The target is a phosphoesterase from Clostridium.

Target sequence: MKVGVIADTHTNLKNVEKLRLFLENLMNDVDFIIHAGDIKSEEALEILRSFKNIVIVRGNNDNEGELAKLNDREILDLEGYKIGITHGHGTSKSTLDNAIQKFEGEDIDVLIFGHSHKSYVDTKGNTLILNPGSPSRRRKERWYSYIVMDLRENGIDVELKYKREAY

Starting binder sequence: MSVQEILEEIQEILEDHGFNYSIEEIEEKLEDGREEFKIGDLDRSFSLETDGDNVYLTLIFYRLKKR

Predicted structure:
């Protein structure tokens, strides 16, 4: 199963069509999408939900309308892997520590977070930890990024993809 | 922008993920393509591609299912 992993897309009226094109061109062959929060637009939420099977968590900028109804965390079972998803915003000192703490006591194989706009791929204990960065808002990062992961019976392939241009 | 500037940006991204290459080594890998090596319990590799105008960087990680 191929899973597209994105976060911090920060969609507005000026870039909503670019999100649509990104999904069509770069996410068309995935089976499932995970969005780790900060969508900012109900139009973007509708585009994401109409494109493919998706799970979306609430980011710190998702505070109005249907966006405010998103859960702060989700746990999925995909291909026998438990996947925990949270944005990572909060009162802790680091985004990574906030994300880890959100799933304290949970047995998860993959932890996915966002918020920092900084890509991250590493392991902690038996957990694979991912931040896709942002395909549209790089902030202090040199390049834009997103993840495509392949959930296989014997393991997980992660492709962390960098682009110099948004979307 | 300059090719040197692009290579420096690639070097920084690679360093963030445990890849320690000089600018010269990165430049050679643009011509040699993909190389694989292992850091910790993740198998890690990267690929660099160009279409003449753009450079594309993909970092590839593999985690075996444990027991």
């Amino acid at each position: 199963m191929k899973v597209g992993v994105i976060a911090d897309t920060h969609t507005n009226l000026k870039n909503v069509e670019k999100l649509r094109l990104f999904l069509e061109n770069l996410m068309n062959d995935v089976d499932f999408i995970i969005h780790a929060g900060d969508i900012k637009s109900e139009e973007a939420l509708e585009i994401l939900r109409s494109f493919k099977n998706i799970v979306i968590v609430r980011g710190n900028n998702d505070n109005e309308g249907e966006l405010a109804k998103l859960n702060d965390r989700e746990i999925l079972d995909l291909e026998g892997y438990k996947i925990g998803i949270t944005h990572g915003h909060g009162t802790s000192k680091s985004t990574l520590d906030n994300a880890i703490q959100k799933f304290e006591g949970e047995d998860i194989d993959v932890l996915i977070f966002g918020h920092s706009h900084k890509s991250y791929v590493d392991t902690k204990g038996n957990t694979l930890i991912l931040n896709p960065g942002s395909p549209s808002r790089r902030r202090k990062e040199r390049w834009y990024s997103y993840i495509v992961m392949d959930l296989r019976e014997n393991g997980i392939d992660v492709e962390l993809k960098y682009k110099r241009e948004a979307y | 922008m300059s090719v040197q500037e692009i290579l420096e940006e690639i070097q920084e991204i690679l360093e963030d993920h445990g890849f320690n290459y000089s600018i010269e080594e990165i430049e050679e890998k643009l011509e040699d393509g993909r190389e694989e090596f292992k850091i910790g319990d993740l198998d890690r590799s990267f690929s660099l591609e160009t279409d003449g105008d753009n450079v594309y960087l993909t970092l590839i990680f593999y985690r075996l299912k444990k027991r």

Nothing was tested in the laboratory, so all structures and effects on binding are model predictions.

The first step, I6A in the binder's first helix, was predicted to be harmless. The isoleucine had only grazed target W143 and R164, and the alanine sat against W143. A large side chain appeared unnecessary here, but with no gain, the starting design remained the parent sequence.

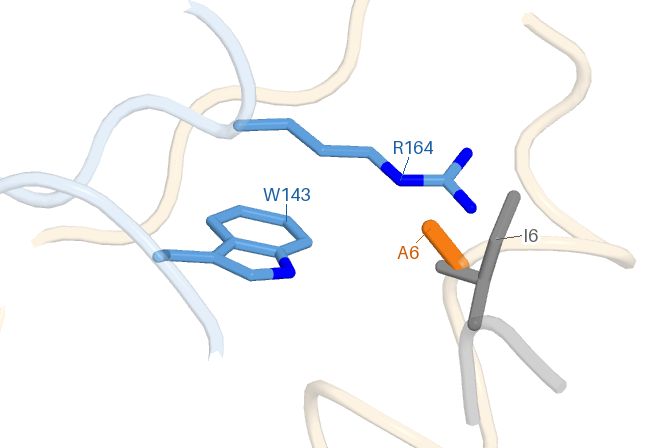
Binder substitution I6A near target W143 and R164, with the old side chain in gray, the new one in orange and target residues in blue. Each close-up shows one of several predicted models, with close polar atoms joined by dashes; the text counts only contacts that most of the models share.

E9R, in the same helix, was predicted to be harmful. The glutamate had packed against target R142 and W143, donated or accepted a hydrogen bond at W143 and formed a salt bridge with R164. Arginine retained only the packing with W143. Although binder D16 gained a salt bridge with target R142, a positive charge probably fitted poorly so close to the target's arginines. The substitution was dropped.

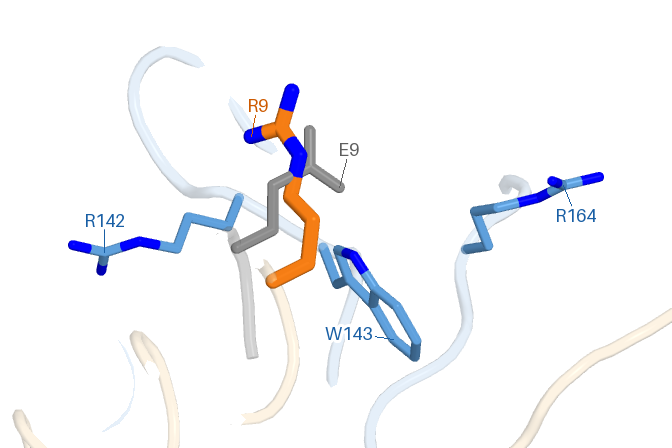
E9R with target R142, W143 and R164.

For F61Y, in the binder's third strand, the prediction was neutral. Phenylalanine had rested on a hydrophobic patch formed by target V121, V158 and L160. The more polar tyrosine packed only against V121 but preserved the backbone hydrogen bond to V158, which may explain why it was tolerated. The parent sequence kept F61.

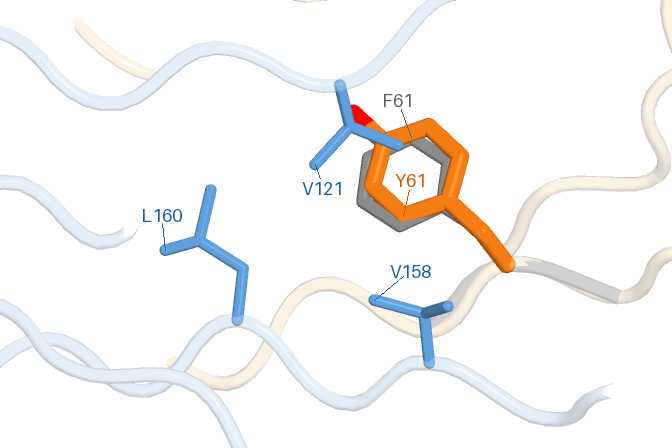
F61Y with target V121, V158 and L160.

Placing an acid earlier in that strand, L57E, was predicted to be harmless. Leucine had contacted target W143 and Y162 and hydrogen-bonded to the Y162 backbone, whereas glutamate lay against target K163. The binder shifted, and its T58 and I60 made new backbone hydrogen bonds to target Y162 and L160, respectively. This rearranged strand pairing probably compensated for the lost contacts. L57E was not retained.

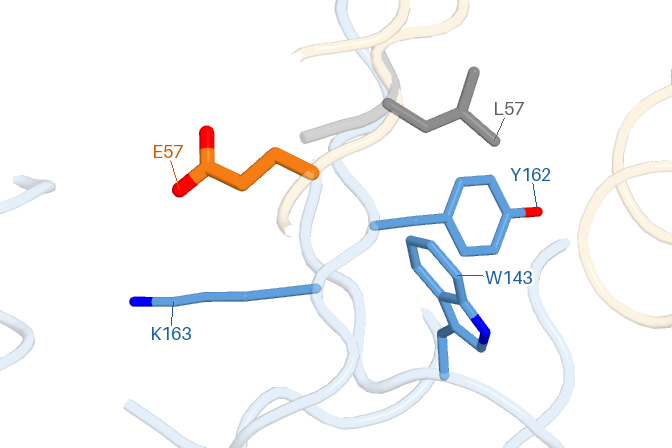
L57E with target W143, Y162 and K163.

The next step combined I6L and L59P and was predicted to be very harmful. The complex could no longer be modelled with confidence. Binder I6 had been peripheral, while L59 had packed against target L160 and Y162 and hydrogen-bonded to the L160 backbone. Proline lacks an amide hydrogen and distorts strands, making it the likelier cause, although neither substitution was tested alone. Both were discarded.

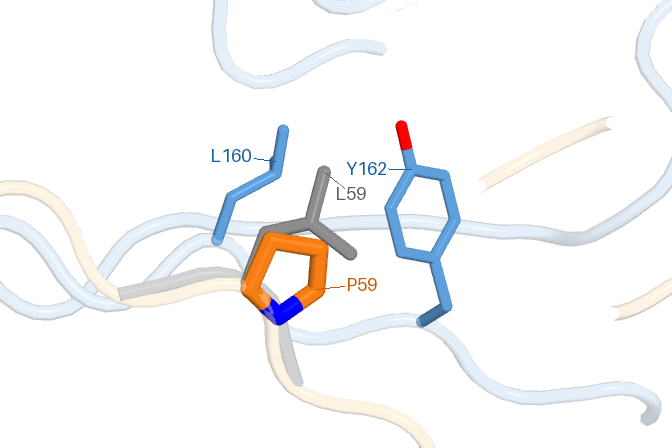
L59P with target L160 and Y162.

Together, V55A and K65R were predicted to make no appreciable difference. At binder position 55, in the third strand, alanine still reached target W143, as valine had. In the loop after that strand, arginine preserved the lysine's packing with target Y81 and N154 and its backbone bond to N154. It also added hydrogen bonds to the backbone of target E79 and G80, but the pair offered no net advantage and was set aside.

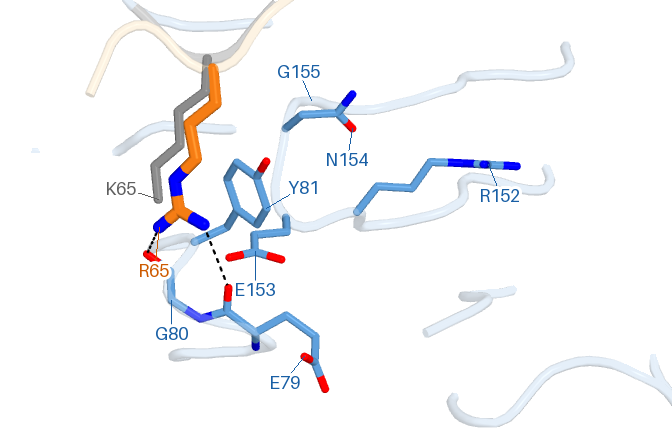
K65R with target E79, G80, Y81, R152, E153, N154 and G155.

L57D was predicted to be harmless. Aspartate gave up the leucine's contacts with target W143 and Y162 for packing and a salt bridge with K163. As with glutamate, the binder shifted and its T58 took over the backbone bond to target Y162. The salt bridges from binder E9 to target R164 and from binder R44 to target D122 disappeared. The exchange seemed to balance out, and the parent sequence was unchanged.

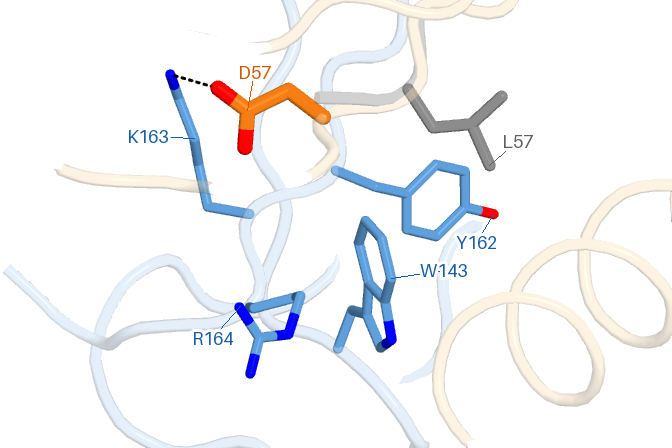
L57D with target W143, Y162, K163 and R164.

At the neighboring strand position, T58Y was predicted to be harmful. Threonine had touched target E159, and tyrosine extended this contact to K161. Elsewhere, binder R44 lost its salt bridge with target D122, and binder Y62 lost contact with target G155. The bulky ring may have disturbed the fit between the strands, but the contacts did not clearly account for the decline. Threonine was kept.

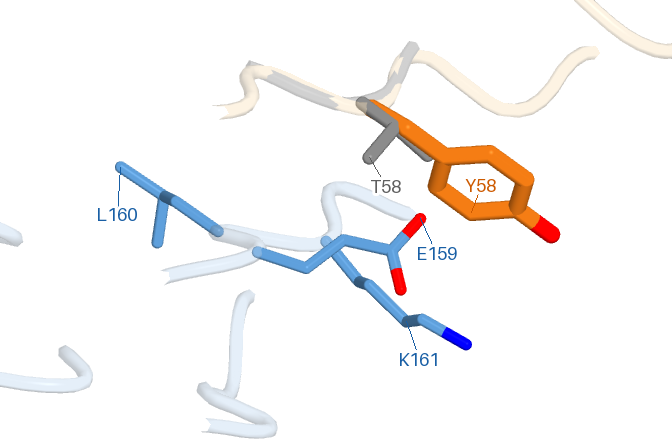
T58Y with target E159, L160 and K161.

The combination of E9M and R63Y was predicted to be neutral. Methionine preserved the glutamate's packing against target R142 and W143 without its hydrogen bond or salt bridge. Near the end of the binder's third strand, tyrosine traded the arginine's packing on target N126 for contacts with T123, L128 and I156, while keeping the hydrogen bonds to the N126 and I156 backbones. Both substitutions may have been tolerated, or a gain at one site may have masked a loss at the other. Neither was carried forward.

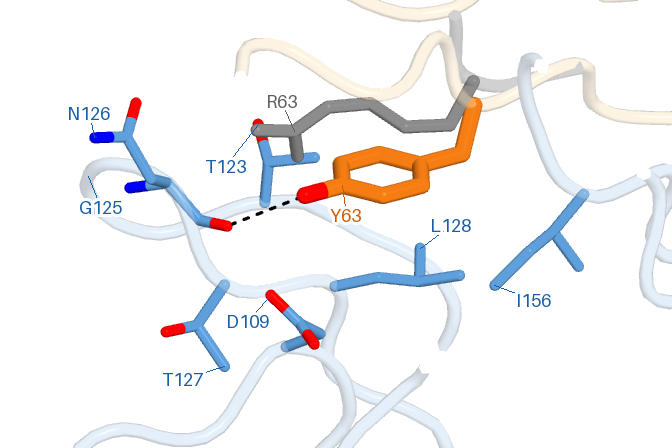
R63Y with target D109, T123, G125, N126, T127, L128 and I156.

A harmful effect was predicted for I13G, in the binder's first helix. Isoleucine had packed against the rings of target W143 and Y162, and with glycine the model gave no reliable placement of the binder. Glycine removes that hydrophobic surface and tends to destabilize helices, so either effect could have contributed. The parent sequence kept I13.

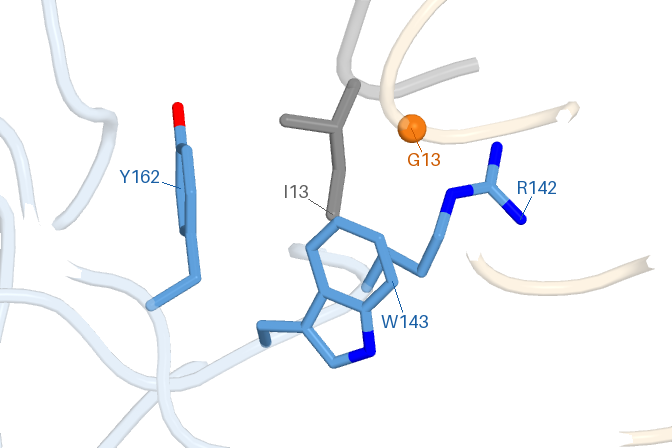
I13G with target R142, W143 and Y162.

E9K was also predicted to be harmful. Lysine only brushed target R142 and W143, losing the glutamate's close packing, its hydrogen bond to W143 and its salt bridge with R164. Binder D16 again paired with target R142 without rescuing the design. With both lysine and arginine faring poorly, repulsion from the target's arginines was a plausible explanation, and E9K was rejected.

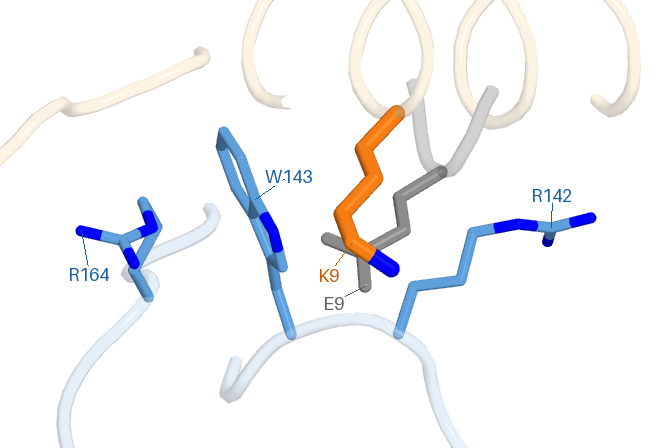
E9K with target R142, W143 and R164.

R63W was predicted to be helpful. Arginine had packed against target N126 and hydrogen-bonded to its backbone. Tryptophan instead lay against target Y81, L128 and I156 and maintained the backbone bond to I156, while binder K65 gained a hydrogen bond to the backbone of target G80. The broad indole ring probably suited this hydrophobic patch better than a charged side chain, and it reached Y81, which the earlier tyrosine had not. This design became the parent sequence.

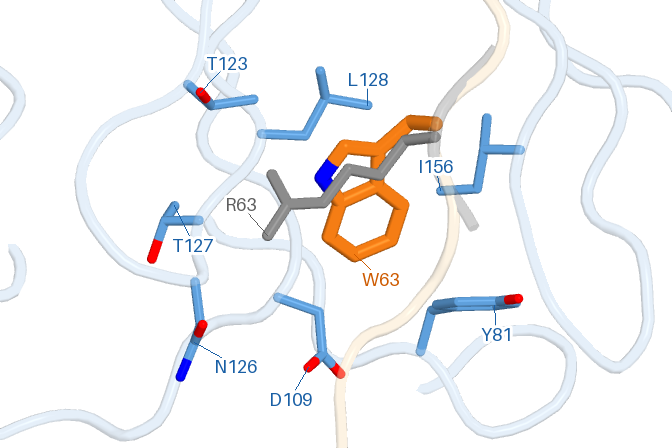
R63W with target Y81, D109, T123, N126, T127, L128 and I156.

In that background, L64E was predicted to be harmless. Both leucine and glutamate made only glancing contact with target N154 and G155, suggesting that this side chain at the end of the strand contributed little to the interface. The substitution was not adopted.

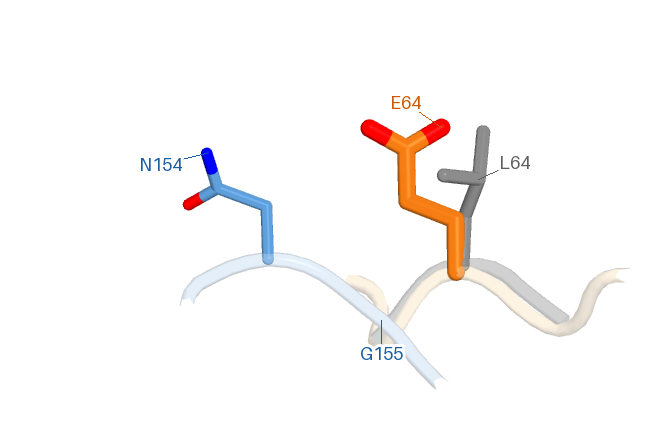
L64E with target N154 and G155.

When E9Q and L59H were introduced together, the predicted effect was harmful. Glutamine kept the glutamate's packing and hydrogen bond with target W143 and touched R142, but lost the salt bridge with R164. Histidine kept the leucine's packing and backbone bond with target L160 but no longer contacted Y162. A polar ring may have been a poor match for that hydrophobic site, although the two effects could not be separated. Both substitutions were dropped.

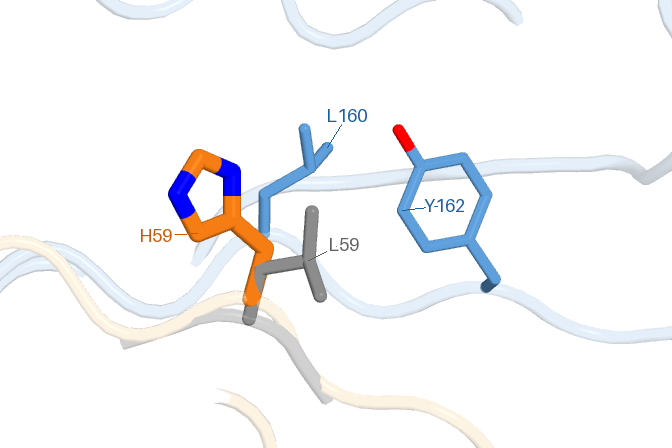
L59H with target L160 and Y162.

Pairing V3R with L59I was predicted to be helpful. Binder position 3, in the first helix, had no persistent contact with the target as either valine or arginine. Isoleucine at position 59 kept the backbone bond to target L160 and the packing on Y162, though not the packing on L160. Nearby, binder T58 and I60 gained contacts with target K161 and E159, respectively, while binder E9 lost its salt bridge with target R164. Isoleucine favors strands and may have steadied the pairing, but the gain could not be assigned to either substitution. Both entered the parent sequence.

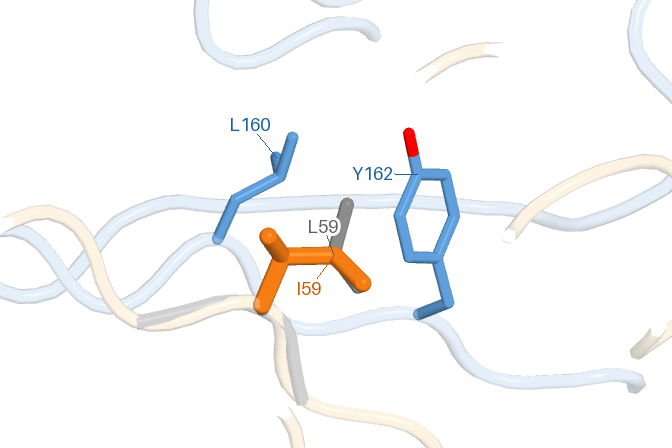
L59I with target L160 and Y162.

K29I, in the binder's second helix, was predicted to be very helpful. Neither lysine nor isoleucine made lasting contact with the target, and the only change noted at the interface was that binder T58 lost its contacts with target E159 and K161. The contacts therefore did not explain this large gain, although better packing within the binder was one possibility. K29I was added to the parent sequence.

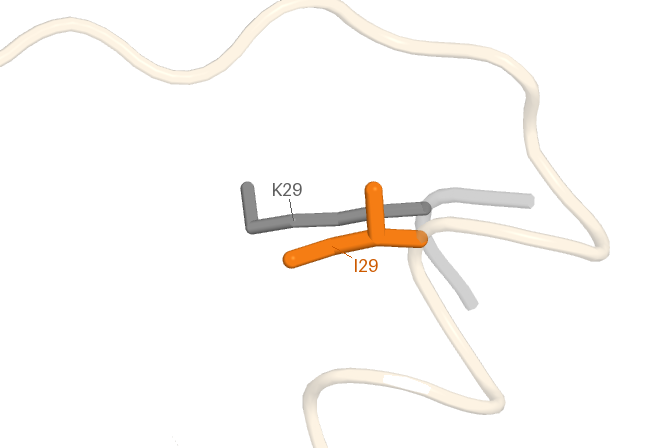
K29I, with no target residue close enough to be drawn.

Introduced on its own, K65R was predicted to be neutral. Arginine retained the lysine's hydrogen bonds to the backbone of target G80 and N154 and its packing on Y81. It added packing with target N154 but lost the salt bridge with D109. Either long, basic side chain seemed to suit this site, and lysine was kept.

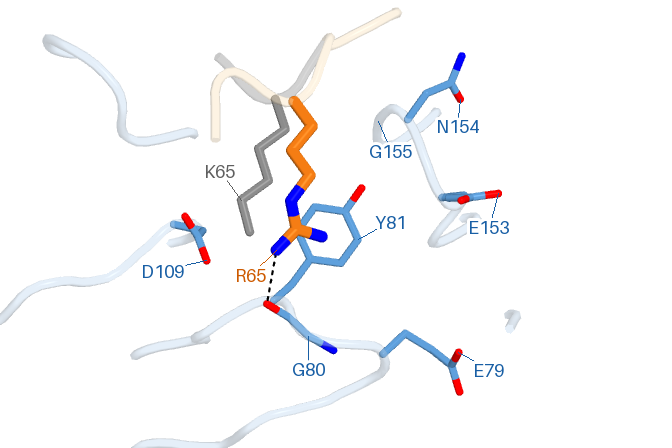
K65R with target E79, G80, Y81, D109, E153, N154 and G155.

The best design overall carried V3R, K29I, L59I and R63W. It was predicted to be far better than the starting design, with a confidently modelled interface.

Final binder sequence: MSRQEILEEIQEILEDHGFNYSIEEIEEILEDGREEFKIGDLDRSFSLETDGDNVYLTIIFYWLKKR

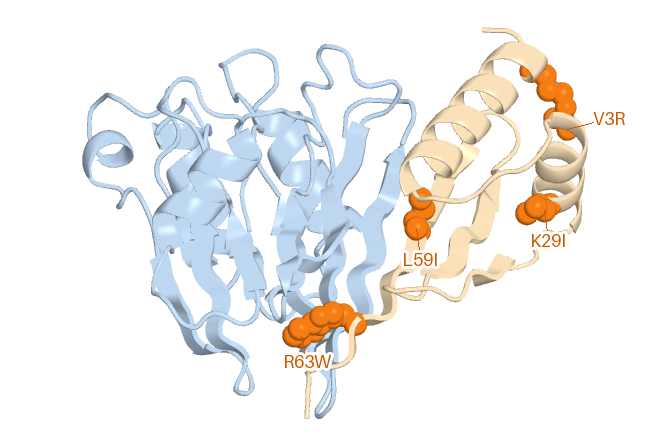
The final complex, with the target in pale blue, the binder in pale orange and the side chains that differ from the start as orange spheres.

Taken together, the predictions favored a binder strand that paired with the target's strand, with binder positions 57, 59, 61 and 63 hydrogen-bonded to the backbone of target Y162, L160, V158 and I156, respectively. The favored side chains were hydrophobic: isoleucine or leucine at 59 against target Y162, an aromatic ring at 61 by target V121, and tryptophan at 63 against target Y81, L128 and I156. Lysine or arginine at 65 continued the interface past target G80 and N154. In the binder's first helix, the predictions favored isoleucine at 13 against target W143 and Y162, and glutamate at 9 beside target R142 and W143, although its salt bridge with R164 appeared dispensable. Isoleucine at 29 was strongly favored despite lying away from the target.

Binder positions 6, 55 and 64 tolerated the substitutions tried, and position 57 accepted acids with a shift in placement. The predictions argued against a positive charge at 9, glycine at 13 and tyrosine at 58. They also disfavored proline or histidine at 59, though less certainly, because each was tested alongside another substitution.